# Fitting a minibinder to an Imm1 family immunity protein

The target is an Imm1 family immunity protein from Pseudonocardiaceae, and its partner is a designed minibinder of 72 residues.

Target sequence: MGAGQDAADHHRRESHVTVVVTAIIDNVRHYALTREERADLVRRIVDEPHPGWASLVFVWDRPAGEGSGREAWPNTQLRVSTKPGLVGAMNWVGPVPTNEPGPWDSLNPTPFDGEPVDFDPSVPLFFPPSASLPIEHVRQAVTEYFQTGRRPECVQWQPGMWY

Starting binder: MKTVIHNGIEMEYKKVNGLYTFKEIGAPPELARRIYVELDEDNEQIVWKSKQSRRADFEINESELREAIDKS

Here is the predicted structure of the unmutated complex.
């Protein structure tokens, strides 16, 4: 019996909302509904090489990209680009707590030496060096995004120039 | 922000780290059609360009791109 259930959770107004992760990896669309499926997508995004495309990730109440037009896509987007096993960088489009307009790039307050992460591998466009995070911080952020649907708070952010 | 109508596509554009970048207005960020343009050292000639679309292809008009760049 549910003894100890919090009475403050009246109605659980959104208790039946399905959260669906949509990930475009190597320009192929994937969906995840379960924890295990989400973990697999995190691993693929973070640990596998992606020489042609940065990964794009969306969290929504339904699969993104089914149908046509703008209504087939949510108003949020997380871009993830990596040098597997080393570093990564992220770009966020969507709501933020301060309501400041974006886009936003990840921010590493203790920047790495080395070449910047590609913003887009097929174009000579790079994240600033200050956006490069240890790969395990990228993994943590993507995992958090999949759980919350909001810009990850486990990393810092700076204004981005593009998205 | 600068904008242009390019072959019927309303685009915003700016220079980002030496590259002129154009992006479709009103589309989700993932689906927005994009054009990237690089000029030579004297800003006289387009030396590189590409277009990007994850969905439908689209046409580019170089003279319109050049005119938009000249206005920026």

The site on the target combines strand residues, including Leu56, Phe58, Gln77 and Val93, with loops that carry Trp53, Trp73 and the stretch from Asp120 to Phe126. A helix contributes Arg70, and the chain ends in Met161, Trp162 and Tyr163.

The structures and binding changes described here are all computed predictions, not measurements. Each round alters the best design so far and is compared with it.

## Round 1

Val16Ala and Arg54Gln make predicted binding much weaker. In the starting binder, Val16 rests against the target's Leu125, Met161 and Trp162, while Arg54 hydrogen-bonds to target Asn27 and lies along Trp53 and Leu56. Both replacements are shorter and may cover less surface, but the variant cannot be placed reliably, so its contacts are unknown.

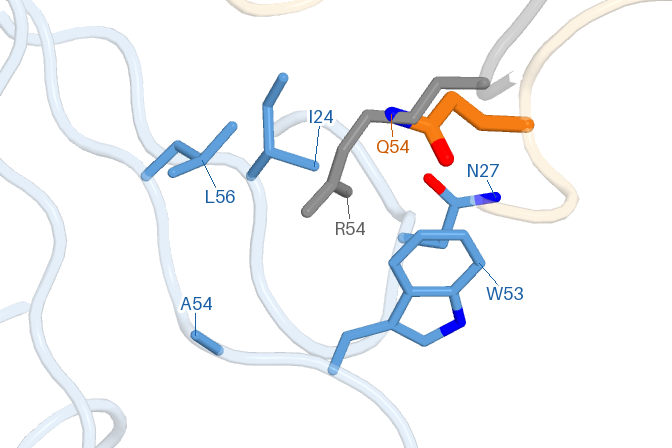
Arg54Gln on the earlier design's pose, with the old side chain gray, the new one orange, and target residues including Asn27, Trp53 and Leu56 blue. Each close-up shows one of several predicted models, with close polar atoms joined by dashes; the description keeps to bonds found in a majority of the models.

## Round 2

With Lys14His, Lys15Tyr and Leu31Ile, predicted affinity falls sharply. Binder Lys14 originally hydrogen-bonds to the backbone of target Met161 and leans on Trp162, Lys15 only grazes the target, and Leu31 meets target Trp73. Histidine may lack lysine's reach, and isoleucine branches differently from leucine, but there is no dependable pose to test either idea.

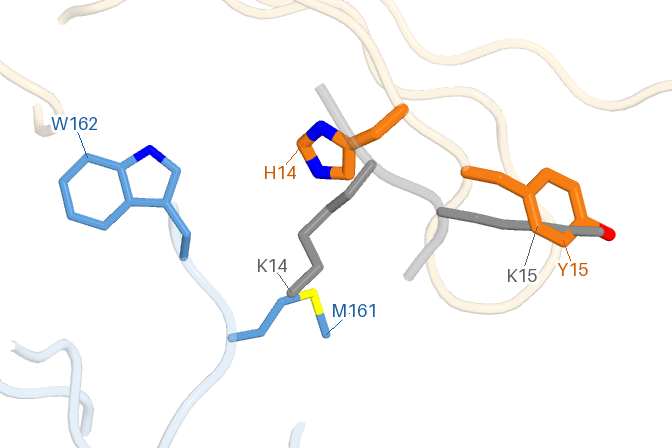
Lys14His and Lys15Tyr beside target Met161 and Trp162.

## Round 3

Arg34Tyr and Arg54Asn weaken predicted binding, and the binder sits differently. Tyrosine removes a positive charge near target Arg79 and rests on target Tyr163, but gives up Arg34's hydrogen bond to that residue's backbone. Asn54 exchanges the arginine's contacts for a backbone hydrogen bond with target Gln77. Any relief of charge repulsion seems to be outweighed.

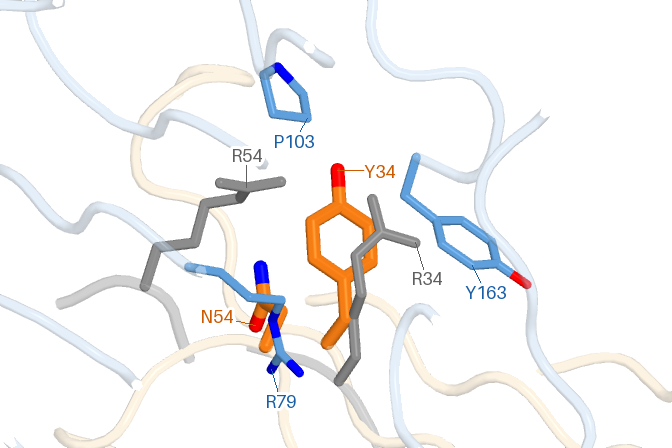
Arg54Asn and Arg34Tyr with target Arg79, Pro103 and Tyr163, the old binder laid onto the new pose.

## Round 4

Lys14Arg, Lys23Glu and Glu30Lys bring a large drop in predicted affinity and leave the pose uncertain. Beforehand, binder Lys23 touches target Trp162 and hydrogen-bonds to Tyr163, while Glu30 meets target Leu56 and forms a backbone hydrogen bond with Gln77. Two charges are reversed at once, and their effects cannot be separated from that of Arg14.

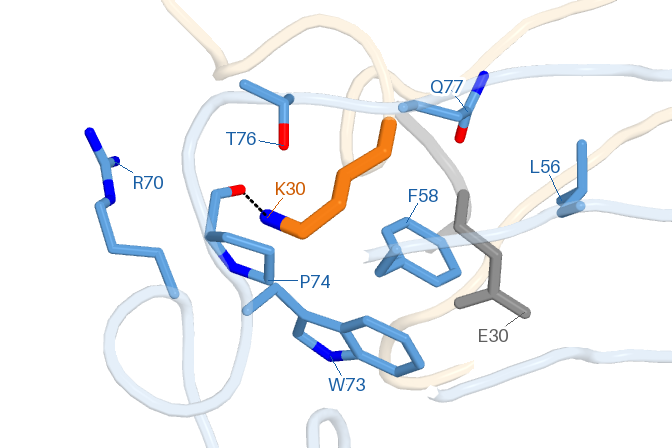
Glu30Lys among target residues including Leu56, Phe58, Trp73 and Gln77.

## Round 5

After Phe22Pro and Gln52Ile, predicted binding is far weaker, with no trustworthy pose. Binder Phe22 hardly reaches the target, but it lies in a strand, which proline may disrupt because it lacks a backbone amide hydrogen. Gln52 contacts target Trp53 and hydrogen-bonds to Asp120, a bond that isoleucine's side chain cannot make.

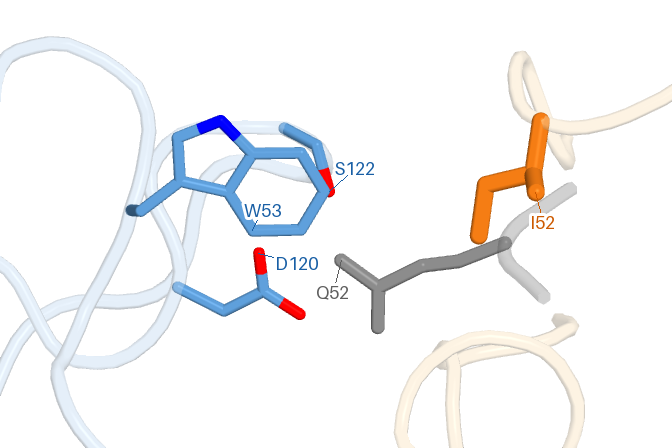
Gln52Ile near target Trp53, Asp120 and Ser122.

## Round 6

Asn17Phe, Gln52Met and Arg54Met lower predicted affinity greatly. Binder Asn17 only brushes target Phe126 and Met161. The methionines could still cover nonpolar surface, but lack the groups that hydrogen-bond to target Asp120 and Asn27. Whether that matters is unclear, since the variant has no well-defined placement.

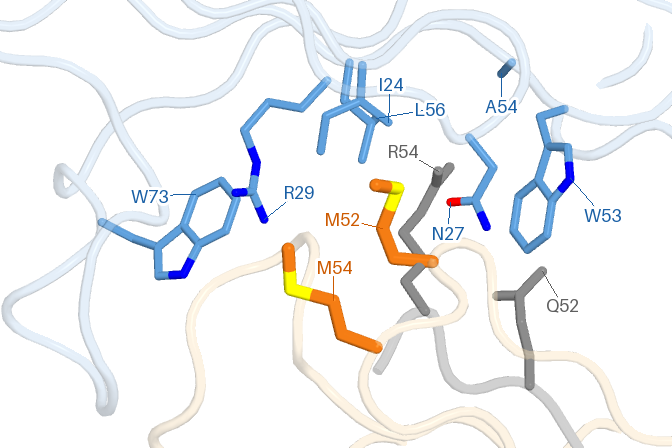
Arg54Met and Gln52Met on the earlier pose, near target Asn27, Trp53 and Leu56.

## Round 7

The changes are Val16Phe and Lys23Phe, and predicted binding is weaker. Both binder positions adjoin target Trp162, where added rings might seem a natural match. Rings need room and a suitable angle, however, and may find neither here. The modelled complex is too uncertain to confirm any crowding.

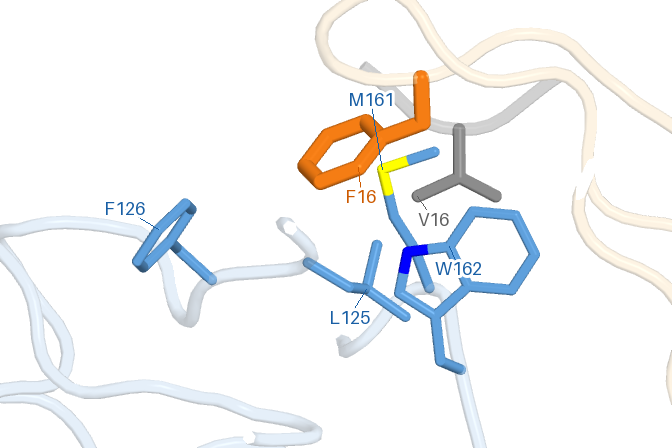
Val16Phe with target Leu125, Phe126, Met161 and Trp162.

## Round 8

Combining Pro28Phe, Leu31Trp and Arg54Glu makes predicted affinity fall steeply. In the starting binder, Pro28 lies against target Arg70 and Trp73, and Leu31 shares that tryptophan. Two bulky rings could distort this binder loop, though without a reliable pose their effect cannot be told from the charge reversal at position 54.

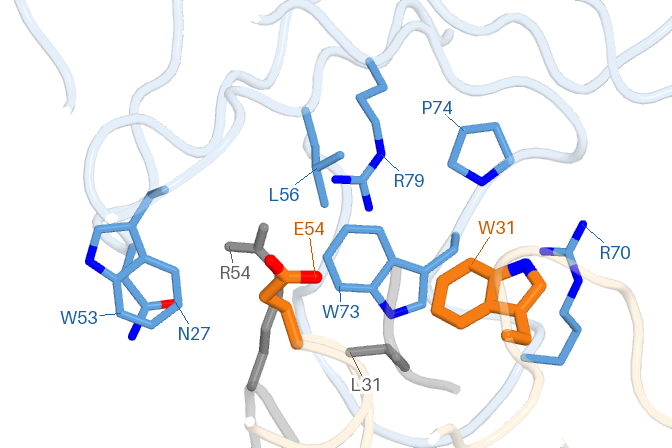
Arg54Glu and Leu31Trp with target residues including Trp53, Arg70 and Trp73.

## Round 9

Glu30Asp and Tyr36Gln give much weaker predicted binding and no settled pose. Aspartate keeps the charge at binder position 30 but offers less chain to lay against target Leu56. Glutamine removes the ring that rests on target Val123, so lost nonpolar contact is a plausible cause.

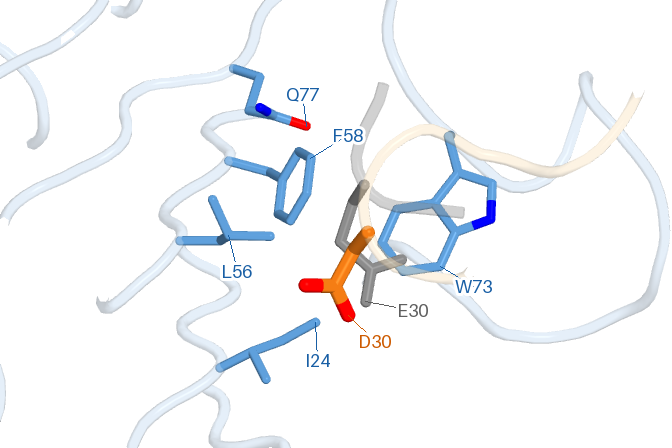
Glu30Asp near target Leu56, Phe58 and Gln77.

## Round 10

With Lys23Glu and Tyr36Lys, predicted affinity is far lower. The first change reverses a charge beside target Trp162 and Tyr163, and the second puts a charge where a ring meets target Val123. Burying charges against such surfaces can be costly, although the new contacts cannot be read with confidence.

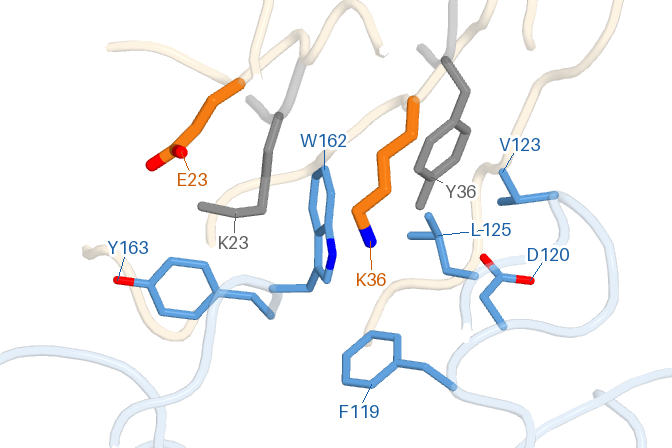
Tyr36Lys and Lys23Glu with target residues including Val123, Trp162 and Tyr163.

## Round 11

Gln52Thr and Arg54Tyr weaken predicted binding severely. Both original binder residues touch target Trp53, and each supplies a hydrogen bond. Threonine may be too short to reach target Asp120, and tyrosine is less adaptable than arginine, but the variant's placement remains unresolved.

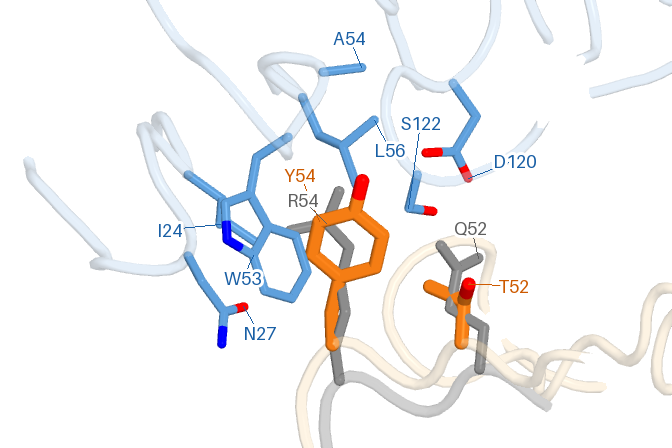
Arg54Tyr and Gln52Thr near target Asn27, Trp53 and Asp120.

## Round 12

Pro29Val and Arg34Glu cause a large fall in predicted affinity, so the starting binder remains the best design so far. Its Pro29 sits against target Val93 and Tyr163, and valine would loosen the loop's backbone. Glutamate at binder position 34 might be expected to suit target Arg79, yet the pair of changes yields no credible pose.

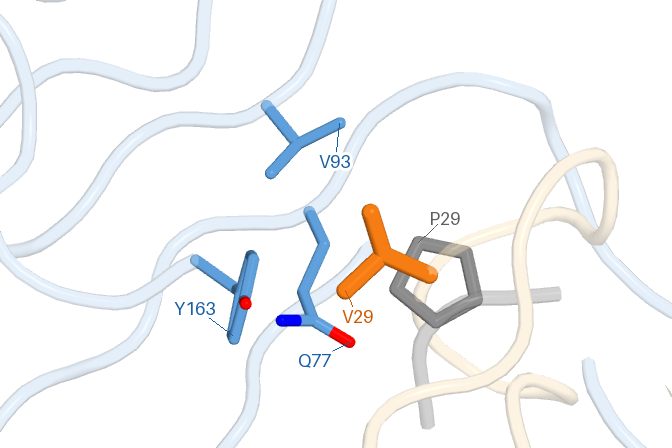
Pro29Val with target Gln77, Val93 and Tyr163.

## Round 13

Thr21Ala, Lys23Gly and Arg54Glu make predicted binding much stronger, and all three are carried forward. The pose shifts. Binder Ala21 touches target Tyr163 as well as Trp162, whereas Gly23 gives up the lysine's contacts and only skims Tyr163. Glu54 has no consistent partner.

Elsewhere, binder Glu24 gains a salt bridge with target Arg70, and Pro29 leaves target Tyr163 for Asn75 and Gln77. Binder Glu30 loses its contacts with target Leu56 and Gln77. Smaller side chains at 21 and 23 may let the strand settle differently against the target's terminal rings, though no change is isolated. Arg54Glu also appears in round 8, a reminder that a losing combination does not condemn each member.

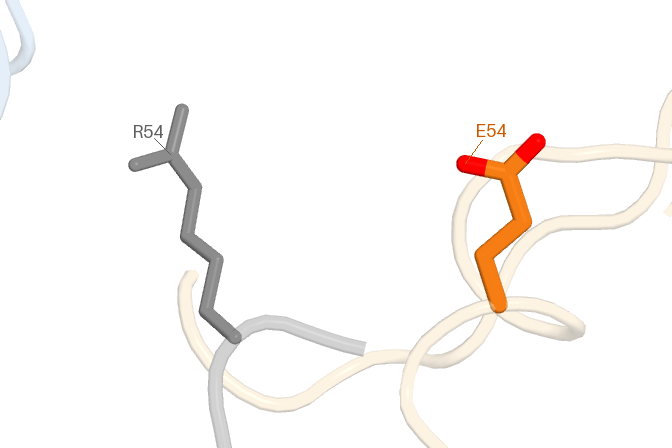
Arg54Glu with the old binder laid onto the new pose and no target residue near enough to draw.

## Round 14

With Gly26Trp and Glu30Met, predicted affinity rises, and both are kept. In the shifted pose, binder Glu30 lies against target Phe58 and Trp73. Methionine retains these contacts and adds Leu56, and an uncharged side chain probably suits this hydrophobic patch better. Trp26 makes the same backbone hydrogen bond to target Arg70 as glycine, so the contacts reveal no role for its ring.

Binder Glu12 and Trp48 now meet target Trp162 and Pro124, respectively, and Ser50 hydrogen-bonds to target Asp120. The salt bridge from binder Glu24 is lost.

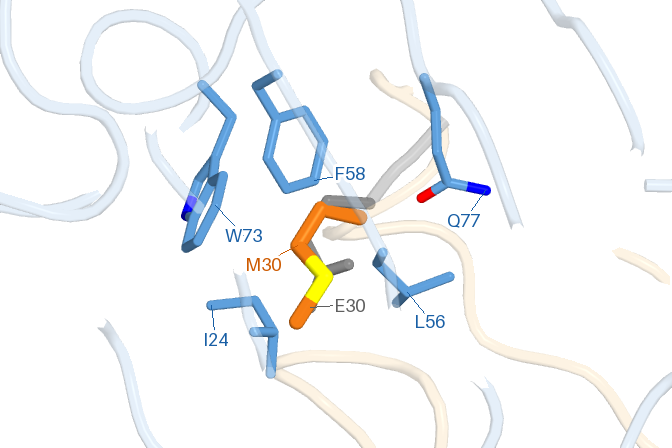
Glu30Met among target residues including Leu56, Phe58 and Trp73.

## Round 15

Ala27Glu and Met30Ala strengthen predicted binding and join the best design so far. Where binder Ala27 scarcely reaches target Arg70, glutamate forms a salt bridge, giving that arginine an acidic partner again. Ala30 lets go of target Leu56 but still touches Phe58 and Trp73, and binder Glu54 also gains contact with Trp73. The new charge pair is a likely contributor, and a long side chain at 30 appears dispensable in this setting.

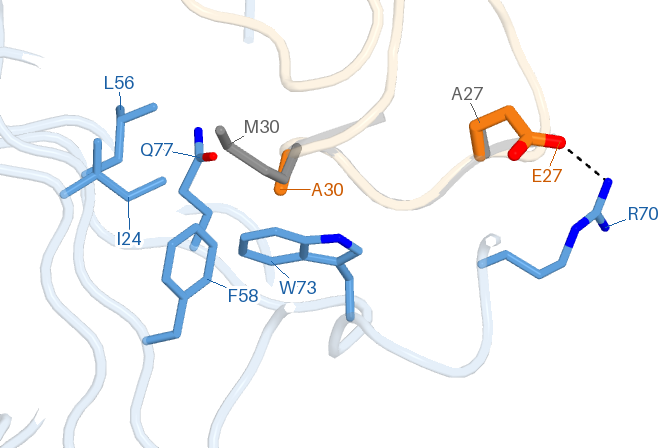
Met30Ala and Ala27Glu with target residues including Phe58, Arg70 and Trp73.

## Round 16

After Ala21Tyr, Leu31Val and Glu54Lys, predicted affinity falls sharply. Binder Leu31 spans target Gly69, Arg70 and Trp73, while the shorter valine reaches only Trp73. Glu54 by now forms a salt bridge with target Arg29, which lysine cannot keep. Tyr21 touches target Trp162 just as alanine does, adding bulk without a new partner.

Binder Glu12, Pro28 and Ala30 also lose their respective contacts with target Trp162, Arg70 and Phe58, suggesting a general loosening.

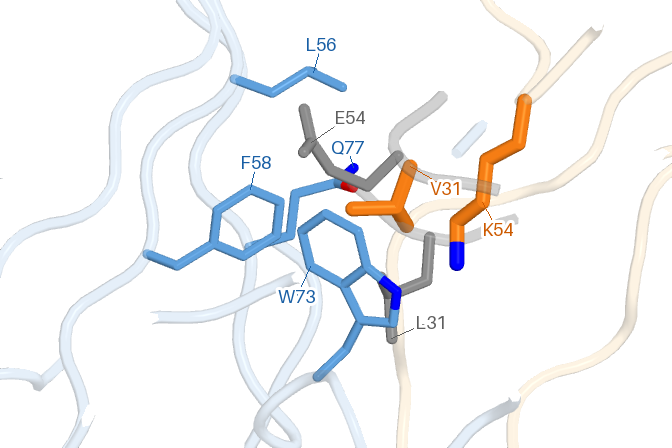
Leu31Val and Glu54Lys with target Leu56, Phe58, Trp73 and Gln77, the old binder laid onto the new pose.

## Round 17

Ala21Met and Lys51Glu leave predicted binding far weaker. Met21 adds contact with target Tyr163. However, binder Lys51 rests on target Trp53 and Ser122, with a backbone hydrogen bond to the serine, and glutamate holds no lasting contact there. Binder Ser50 also loses its bond to target Asp120, and Gln52 parts from target Trp53 and the backbone of Ala54. An acid near target Asp120 may repel this loop, or the larger residue at 21 may displace the binder.

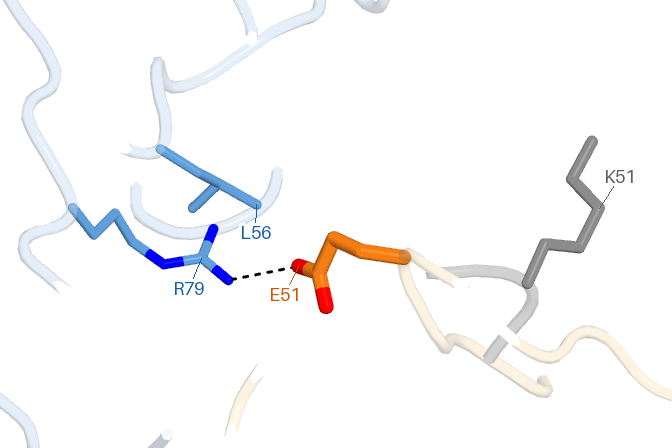
Lys51Glu with target Leu56 and Arg79, the old binder laid onto the new pose.

## Round 18

Val16Tyr and Asn17Phe reduce predicted affinity greatly, and no reliable pose emerges. Binder Val16 fits against target Met161 and Trp162, with Asn17 at the fringe of the site. Alanine, phenylalanine and tyrosine at 16 all occur in losing variants, which suggests that valine's size suits the spot, although none is tested alone.

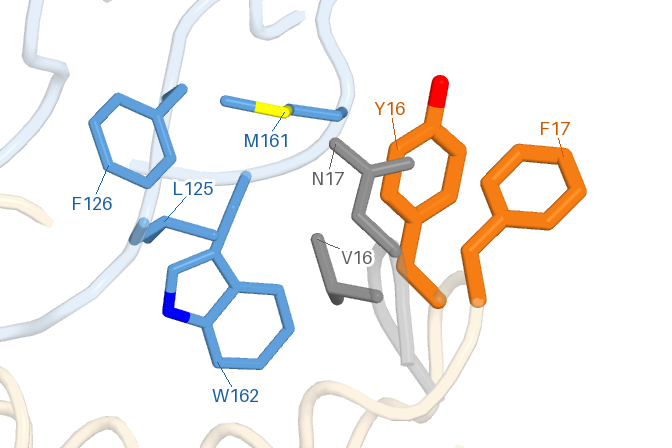
Val16Tyr and Asn17Phe on the earlier pose, beside target Leu125, Phe126, Met161 and Trp162.

## Round 19

With Leu19Arg and Glu27Gln, predicted binding is much weaker. Arginine brings a charge to the nonpolar contact between binder Leu19 and target Leu125, and glutamine removes the charge that pairs with target Arg70. Either could explain the loss, but the variant's position is too uncertain to decide.

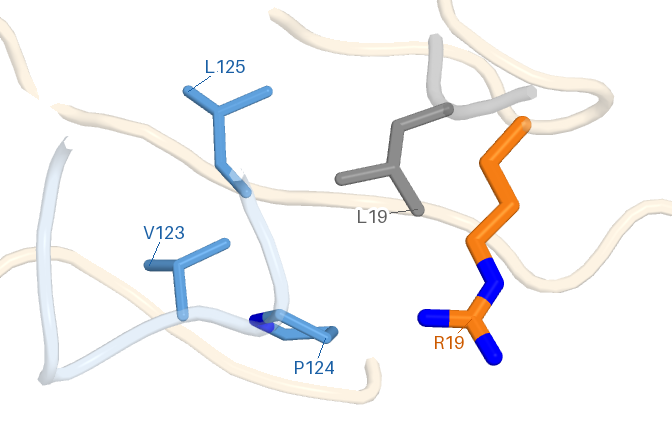
Leu19Arg on the earlier pose, near target Val123, Pro124 and Leu125.

## What the target wants from a binder

The best design overall comes from round 15, with far stronger predicted binding than the start. It carries Thr21Ala, Lys23Gly, Gly26Trp, Ala27Glu, Glu30Ala and Arg54Glu.

Final binder: MKTVIHNGIEMEYKKVNGLYAFGEIWEPPALARRIYVELDEDNEQIVWKSKQSERADFEINESELREAIDKS

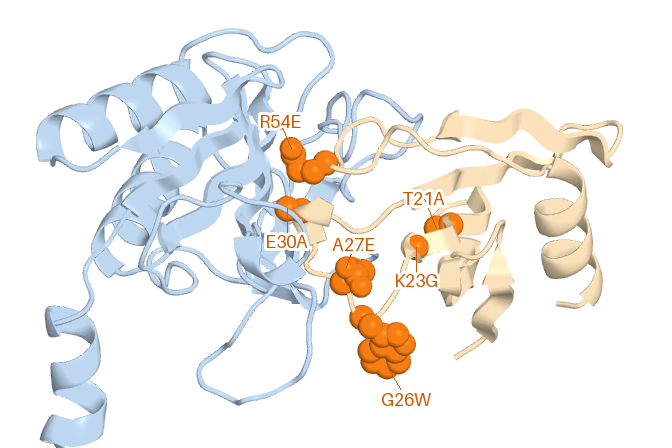
The final complex, with the target pale blue, the binder pale orange and side chains that differ from the start as orange spheres.

Because every round combines changes, preferences at single positions are inferences. Around the target's Met161, Trp162 and Tyr163, the predictions favor compact binder residues: valine at 16, alanine at 21 and glycine at 23. Positions 23 and 24 form backbone hydrogen bonds with target Tyr163, and Arg34 bonds to its backbone. Alongside, binder Leu19, Tyr36 and Trp48 supply nonpolar cover for target Val123 to Leu125.

Around target Phe58, Trp73 and Val93, the favored binder loop is nonpolar, with Pro28, Pro29, an uncharged residue at 30 and Leu31. Glutamates at binder positions 27 and 54 pair with target Arg70 and Arg29. Binder Ser50, Lys51 and Gln52 provide hydrogen bonds to target Asp120, Ser122 and Ala54.

The predictions disfavor combinations that put bulk at binder positions 16 or 21, proline in the strand at 22, an acid at 51, or charge in place of the nonpolar contacts at 19 and 36. They also argue against replacing Leu31 or Gln52, or removing either glutamate once its salt bridge has formed.